# Editing a minibinder against a hemerythrin-like protein

The target was a hemerythrin-like domain-containing protein from Rhodospirillales.

Target sequence: MKNLQFFVPRSGKINVDKIDHDHDTIVAALDDVRKNIDNPEYRTVKKAREVGNLLLAHFKDEERLMSDYNYPYLHQHMVHHDQSLGTVYRILGECELRDQIGIEELRDLFRILIDDIFSADMAFSNYVLDRKRS

Starting minibinder: MSEEDTRRVLELLRELGEAAIEGSDDVEEIAEEILSIEDIDPDVAYFVRKFLEGVKAQRARGVSPPEFERYVRQFAQFIPDYVRQQFGS

The predicted pose of the binder on its target:
Amino acid sequence: MKNLQFFVPRSGKINVDKIDHDHDTIVAALDDVRKNIDNPEYRTVKKAREVGNLLLAHFKDEERLMSDYNYPYLHQHMVHHDQSLGTVYRILGECELRDQIGIEELRDLFRILIDDIFSADMAFSNYVLDRKRS
Amino acid sequence: MSEEDTRRVLELLRELGEAAIEGSDDVEEIAEEILSIEDIDPDVAYFVRKFLEGVKAQRARGVSPPEFERYVRQFAQFIPDYVRQQFGS
């Protein structure tokens, strides 16, 4: 079994400081859970719930920034965020009932963050960049 | 992924990015070649699929050529950077 790291490469930076900070925080917390997946003294499921809380806070940060910039696709983003959070809470709820979380659940959480970057954050970054150039 | 597969994936990813920027129809064929690698890393496969979805969505929206190129260049750089950091020496 290979211990593959969770990370966002530098080229994945959106160049909106709050958003980039949130991404780094989430992926570091997620990778800390991965590093400790087989440690019986580590509160793995509880720590995974904390990653879910970071995702929620990050989605709220994005929505607040998008609202501040009058981003025209804010509503579409909020719908996508709600769907993603539904998936996060379903995964975490099932893990909590079993008191168990594995690498596949962590990968699912990682992919939710990555999907947010590619489907939403890059487009918002372009919108912000164009306004700064004026 | 093996060292050989890593090298092959990186070559194909470079071709994928170039094809997407040029608007070439080869982009889907190159992506399918990456996805056909038997031991392809499942996250790399996921990123390639998301790349295709993203390019298709930008074209359907009719974004300006400069906006399309910015999206493609960033996304096309993300995947090989991930591969180099995860599987590179």
């Amino acid at each position: 079994m290979k211990n593959l790291q969770f990370f966002v490469p530098r080229s994945g930076k959106i160049n909106v400081d709050k958003i980039d900070h949130d991404h780094d925080t989430i992926v570091a917390a997620l990778d800390d859970v991965r590093k400790n997946i087989d440690n019986p003294e580590y509160r793995t499921v509880k720590k995974a719930r904390e990653v879910g809380n970071l995702l929620l806070a990050h989605f709220k940060d994005e929505e607040r920034l998008m609202s501040d910039y009058n981003y025209p696709y804010l509503h579409q983003h909020m719908v996508h965020h709600d769907q993603s959070l539904g998936t996060v809470y379903r995964i975490l709820g099932e893990c909590e009932l079993r008191d168990q979380i594995g690498i596949e659940e962590l990968r699912d959480l990682f992919r939710i963050l990555i999907d947010d970057i590619f489907s939403a954050d890059m487009a918002f970054s372009n919108y912000v960049l164009d306004r700064k150039r004026s | 992924m093996s060292e050989e597969d890593t090298r092959r994936v990186l070559e194909l990813l470079r071709e994928l990015g170039e094809a997407a920027i040029e608007g070439s129809d080869d982009v889907e064929e190159i992506a399918e070649e990456i996805l056909s690698i038997e031991d392809i890393d499942p996250d790399v496969a996921y990123f390639v699929r998301k790349f295709l979805e993203g390019v298709k969505a930008q074209r359907a929206r009719g974004v300006s050529p400069p906006e399309f190129e910015r999206y493609v260049r960033q996304f096309a750089q993300f995947i090989p950077d991930y591969v180099r950091q995860q599987f590179g020496s």

All structures and changes in binding described here were computed, and none was checked by experiment.

## Y82→T

Y82→T, in binder helix 4, ranked far below the parent, meaning the best design so far. The tyrosine had rested against target F7, whereas threonine only grazed target P9. The short side chain probably could not reach across the gap.

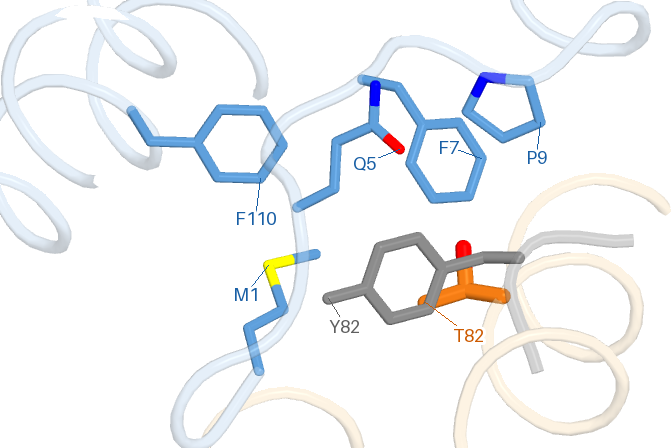
Y82→T near target F7, P9 and F110, with the old side chain gray, the new one orange and target residues blue. Throughout, dashed lines are the polar contacts of just the one model drawn; only those that persist from model to model count as bonds in the text.

## Q86→I

One turn along, Q86→I was predicted to diminish binding sharply. Glutamine had touched target L4 and F7 and hydrogen-bonded to the backbone of target Q5. Isoleucine, with no polar group to offer, kept only F7.

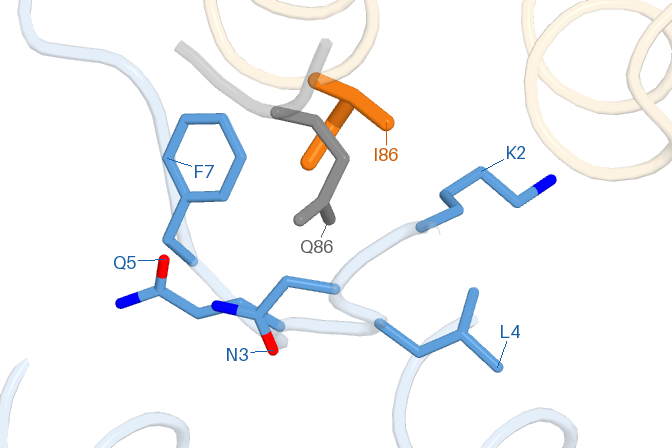
Q86→I beside target L4, Q5 and F7.

## P42→E, Q77→M, Y82→R and Q85→R

The mutant combining P42→E in helix 3 with Q77→M, Y82→R and Q85→R in helix 4 underperformed badly in silico. It could not be placed reliably on the target. Two arginines where the parent met the hydrophobic ring of target F7 may have contributed.

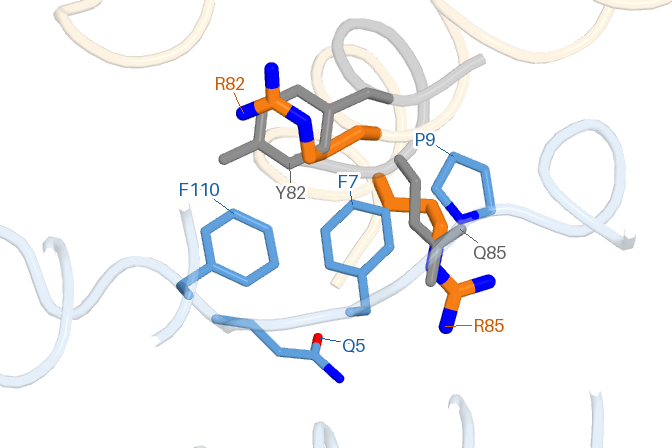
Y82→R and Q85→R overlaid on the parent's pose, near target F7, P9 and F110.

## D43→Q, K50→N, Q74→I and Q85→V

With D43→Q, K50→N, Q74→I and Q85→V, the modelled interaction got much weaker. Helix 3 gave up its salt bridges, from D43 to target R107 and R111 and from K50 to target D115. In helix 4, I74 still touched target M122 but lacked glutamine's hydrogen bonds to the target backbone at S11 and K13, while V85 stayed on target F7. The combined polar losses were a plausible cause.

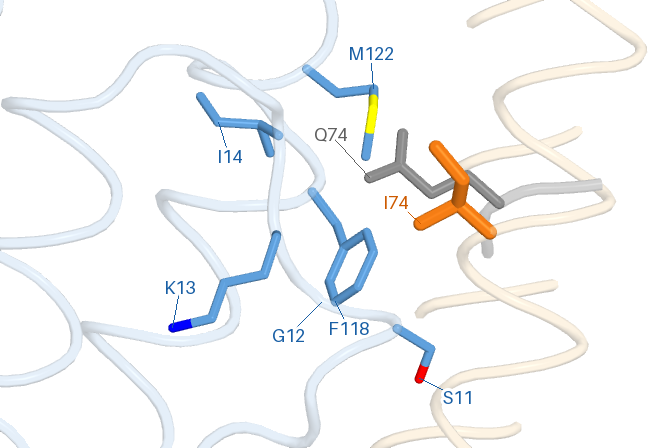
Q74→I among target S11, K13 and M122.

## F47→M

F47→M, in helix 3, outperformed the parent in silico and was carried forward. Methionine met the same target residues as phenylalanine: F110, I114 and F118. Nearby, binder D43 gained target F110, and binder Y46 traded a hydrogen bond for contact with target I114 and D115. Perhaps a flexible side chain let the helix settle more snugly.

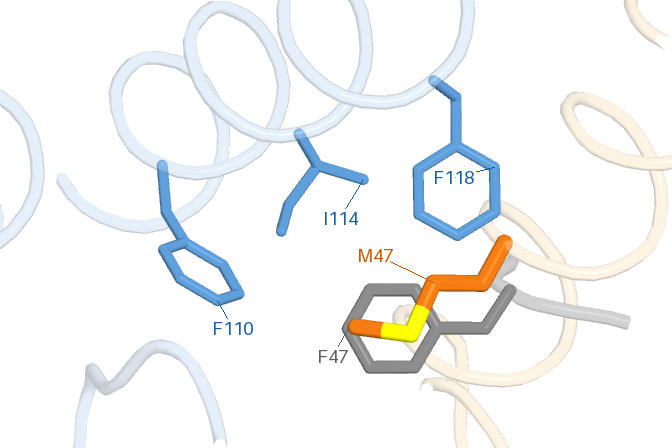
F47→M against target F110, I114 and F118.

## R70→Y and Y82→R

Pairing R70→Y with Y82→R in helix 4 was expected to reduce affinity greatly. In the parent, R70 formed a salt bridge with target D130, and Y82 lay against target F7, P9 and F110. The mutant gave no trustworthy complex, possibly because it removed a matched charge while putting another in a hydrophobic patch.

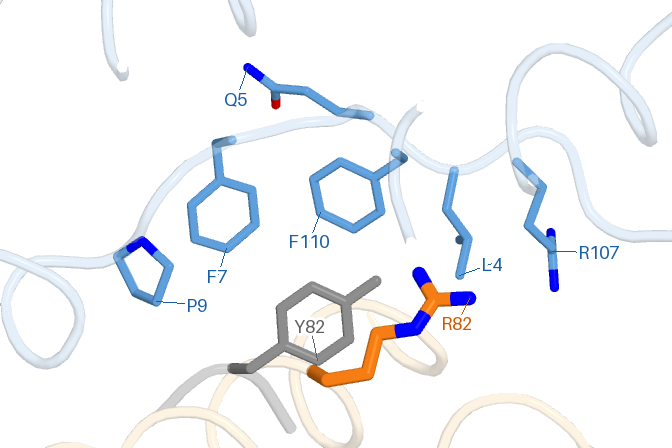
Y82→R near target F7, P9, R107 and F110.

## Y71→H and Q77→E

Also in helix 4, Y71→H with Q77→E ranked far lower. Tyrosine had hydrogen-bonded to the backbone of target F118, but the shorter histidine merely brushed target N126. Binder position 77 kept its backbone bond to target S11, so suspicion fell on H71, although neither edit was tested alone.

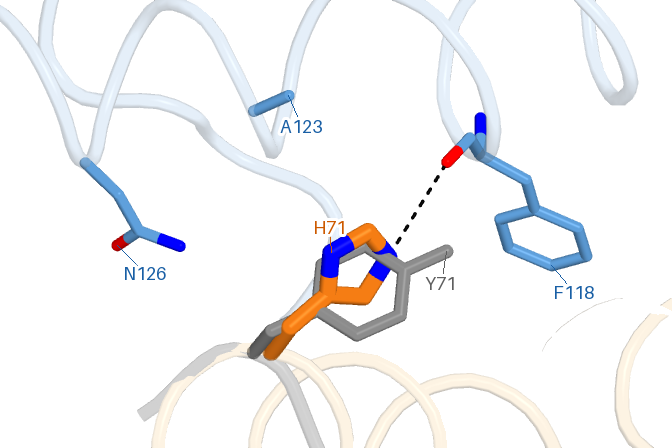
Y71→H with target F118, A123 and N126.

## Y82→M

What about Y82→M? The modelled interaction became much weaker. Methionine retained tyrosine's target partners, F7, P9 and F110, yet binder D43 and Y46 lost the contacts that had arrived with M47. Hydrophobic character alone was apparently not enough here.

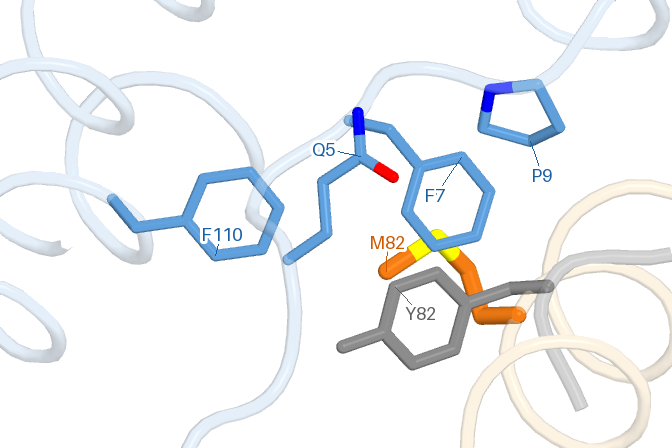
Y82→M beside target F7, P9 and F110.

## M47→F and Q86→K

M47→F together with Q86→K underperformed by a wide margin in silico. Phenylalanine touched the same patch as methionine, but the gains at binder D43 and Y46 vanished. Lysine, like isoleucine before it, kept target F7 and lost L4 and the Q5 hydrogen bond. Given the earlier single edits, both changes probably hurt.

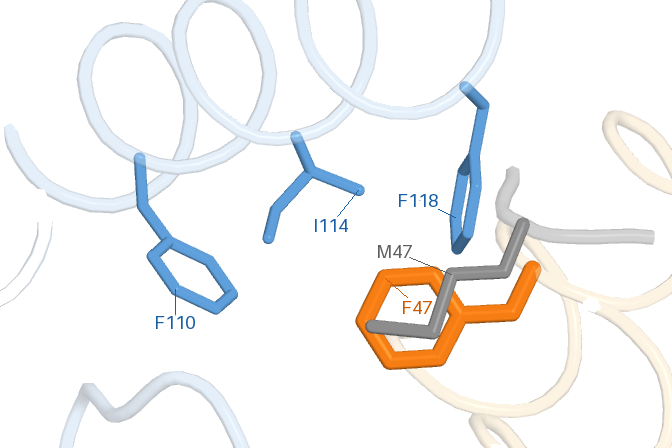
M47→F against target F110, I114 and F118.

## Q85→G

Q85→G, late in helix 4, was predicted to diminish binding. Glycine exchanged contact with target F7 for a backbone hydrogen bond to target Q5, and binder F87 came off target L4. Glycine's tendency to loosen helices may have added to the cost.

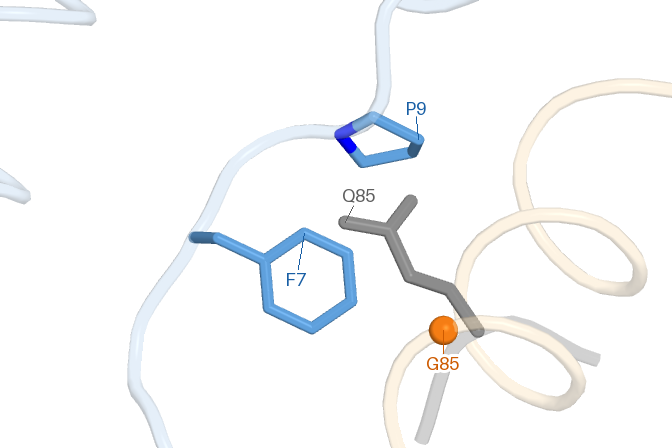
Q85→G near target F7 and P9.

## M47→D

Back in helix 3, M47→D ranked far lower. No dependable binding arrangement emerged. Methionine had nestled among target F110, I114 and F118, where a carboxylate would presumably shed its water without finding a partner.

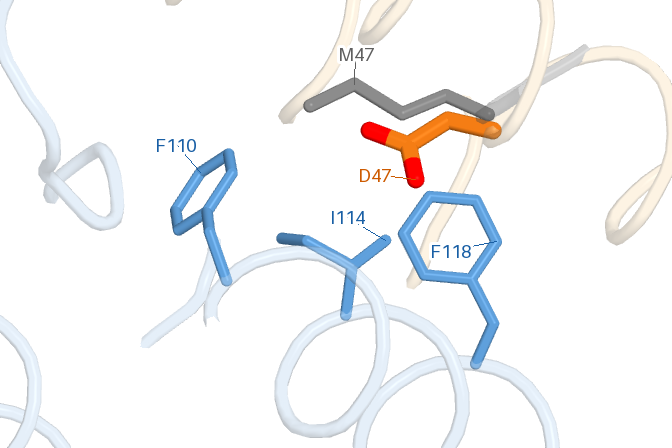
M47→D overlaid on the parent's pose, with target F110, I114 and F118.

## Q77→R, D81→I, Y82→W and Q85→A

The helix 4 edits Q77→R, D81→I, Y82→W and Q85→A were expected to reduce affinity substantially. Positions 77 and 81 both lost hydrogen bonds to target S11. Tryptophan kept target F7 and F110 but not P9, while alanine still reached F7. The blame could not be assigned to any one edit.

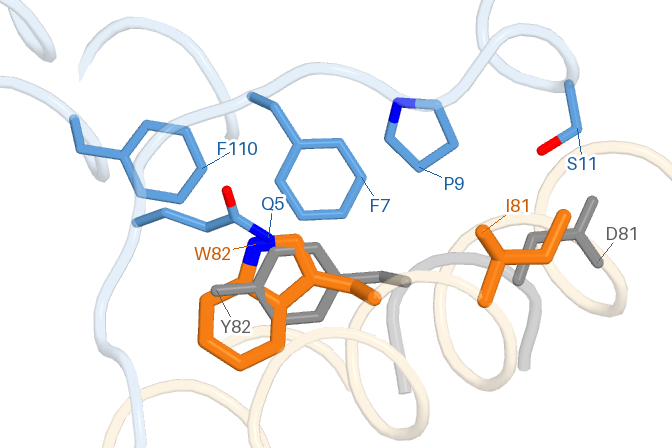
Y82→W and D81→I near target F7, P9, S11 and F110.

## F75→M and F87→G

F75→M with F87→G left predicted binding essentially unchanged, so the parent stayed. Methionine preserved the contacts with target F118 and M122, while glycine let go of target L4. Neither of these helix 4 rings seemed indispensable.

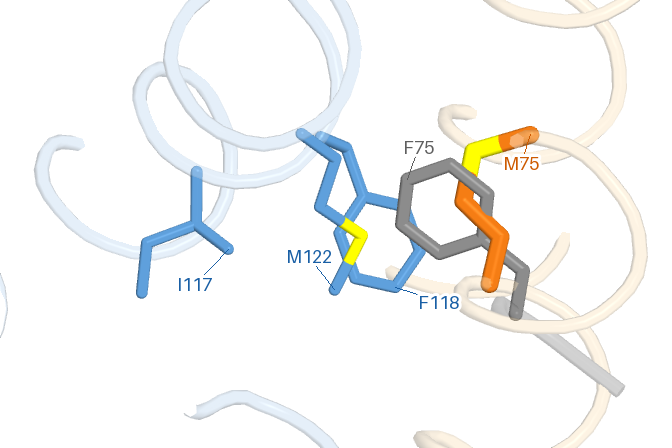
F75→M beside target I117, F118 and M122.

## P42→Y and R61→Q

P42→Y and R61→Q, at opposite ends of helix 3, were predicted to boost binding, and both joined the parent. Tyrosine leaned on target R111, which proline had hardly reached. Glutamine kept target Y73 but dropped arginine's hydrogen bond to target Q76, and binder F51 gained target F118. Added packing may explain the pair's advantage.

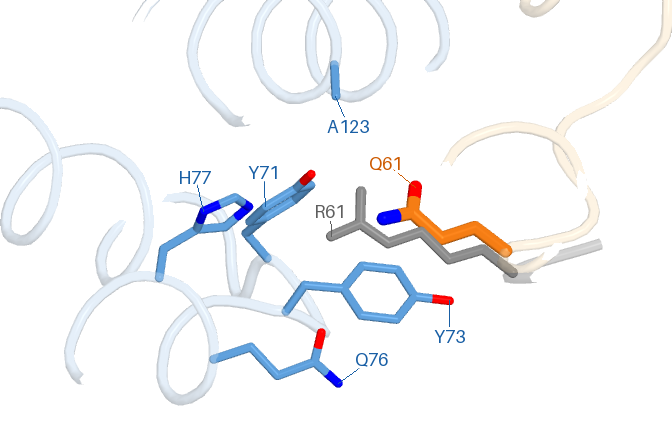
R61→Q near target Y73 and Q76.

## P80→I and Q85→R

The helix 4 mutant with P80→I and Q85→R underperformed in silico. Position 80 had no lasting target contact either way, and arginine touched target F7 as glutamine had. Those local contacts did not explain the result, though farther off, binder Y46 lost target I114 and D115, and binder K50 lost target F118.

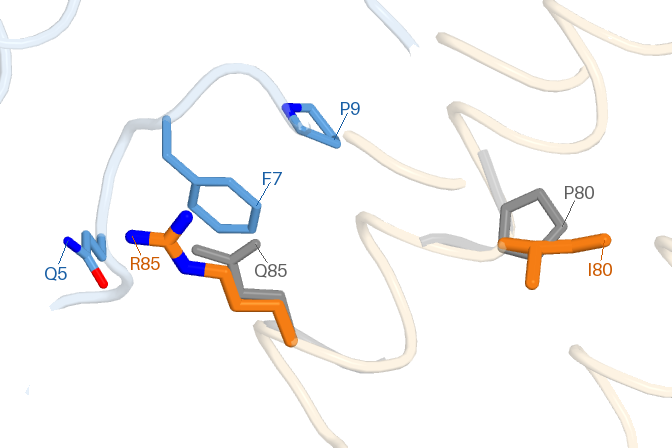
Q85→R and P80→I with target Q5, F7 and P9.

## A31→G, Y46→F, F75→A and P80→I

With A31→G, Y46→F, F75→A and P80→I, the modelled interaction got stronger, and this mutant became the parent. Positions 31, in helix 2, and 80 made no steady contact with the target. F46 held tyrosine's target partners, R111, I114 and D115, while A75 kept target F118 but lost M122. Binder F78 newly reached target I117, perhaps using room left by alanine, but the credit belonged to the whole set.

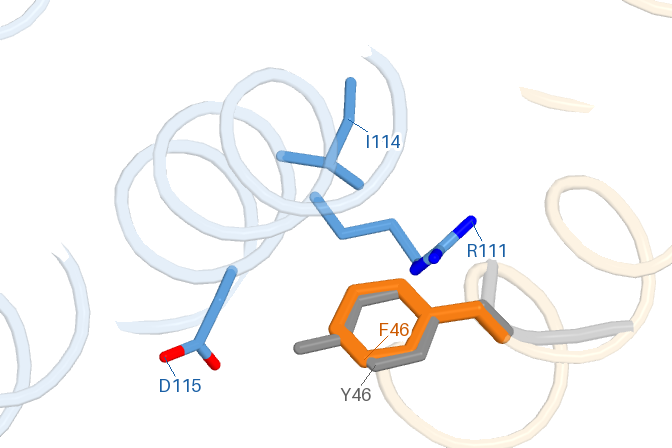
Y46→F against target R111, I114 and D115.

## E67→M and A75→D

E67→M plus A75→D, both in helix 4, ranked lower. Methionine removed a negative charge near target D130, but binder R70 lost its salt bridge to that residue. Aspartate put a charge against target F118 and M122, a likely penalty where the other residues tried had been nonpolar.

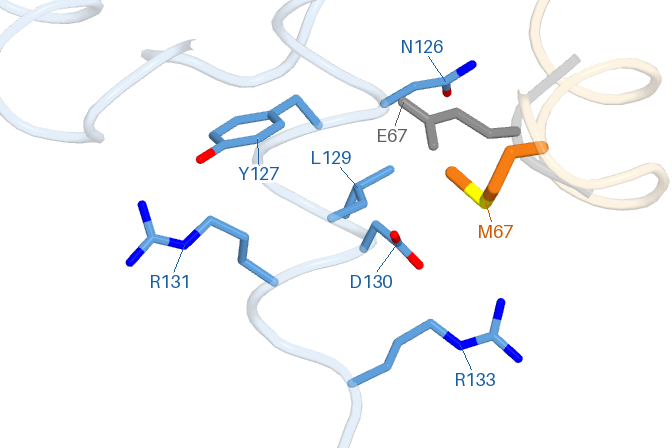
E67→M near target N126, L129 and D130.

## E67→Q, Q74→F, F78→Q and Y82→W

Together, E67→Q, Q74→F, F78→Q and Y82→W in helix 4 were predicted to diminish binding severely. Q67 gained a hydrogen bond to target D130, but F74 replaced bonds to the target's S11 and K13 backbone with packing. Q78 lost phenylalanine's contacts with target V8, I114, I117 and F118, and W82 lost target F110 and a hydrogen bond to R107. A thinner hydrophobic core was one plausible reason.

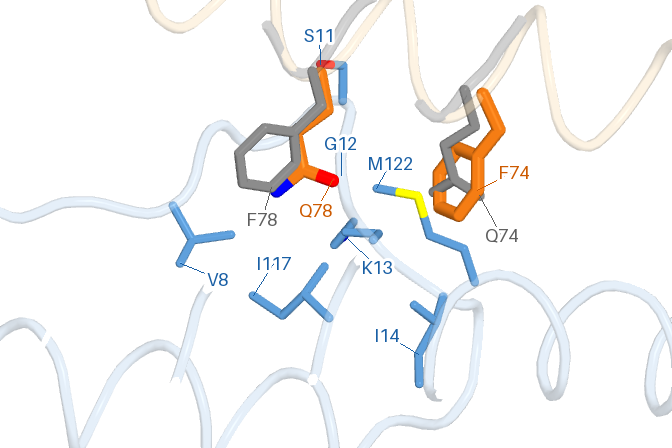
F78→Q and Q74→F among target V8, G12, K13, I117 and M122.

## The design with A31→G, P42→Y, Y46→F, F47→M, R61→Q, F75→A and P80→I

The best design carried these seven edits, ranked far higher than the start and had a confidently predicted interface.

Final sequence: MSEEDTRRVLELLRELGEAAIEGSDDVEEIGEEILSIEDIDYDVAFMVRKFLEGVKAQRAQGVSPPEFERYVRQAAQFIIDYVRQQFGS

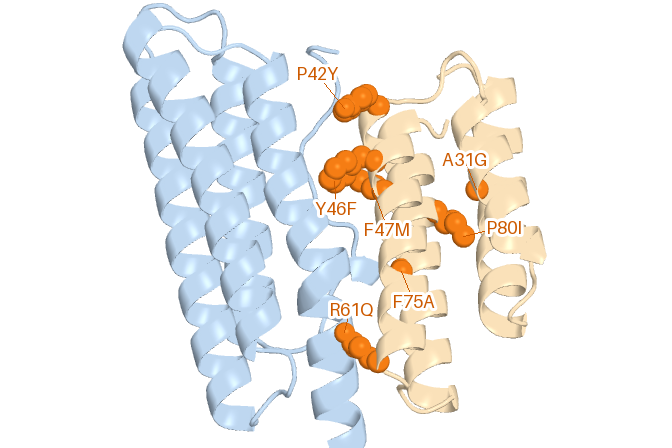
The final complex, with the target pale blue, the binder pale orange and side chains that differ from the start as orange spheres.

So what did this target want? The predictions favored a hydrophobic center, with binder M47 and F78 covering the patch formed by target F110, I114, I117 and F118. Flexible methionine was preferred at binder position 47, and tyrosine at 82, against target F7 and F110. Aromatics at 42 and 46 and alanine at 75 suited the binder too, though they were tested only in combinations.

Around that center, the predictions favored keeping polar partners: binder D43 for target R107 and R111, K50 for target D115, and R70 for target D130. The best design also retained hydrogen bonds from binder Y71, Q74 and Q86 to the target backbone, and from D81 to target S11. Of these, only Q86 was probed alone.

The predictions argued against charge at binder positions 47, 75 and 82, most clearly at 47, and against glycine at 85 or any of the replacements tried for Y82 and Q86.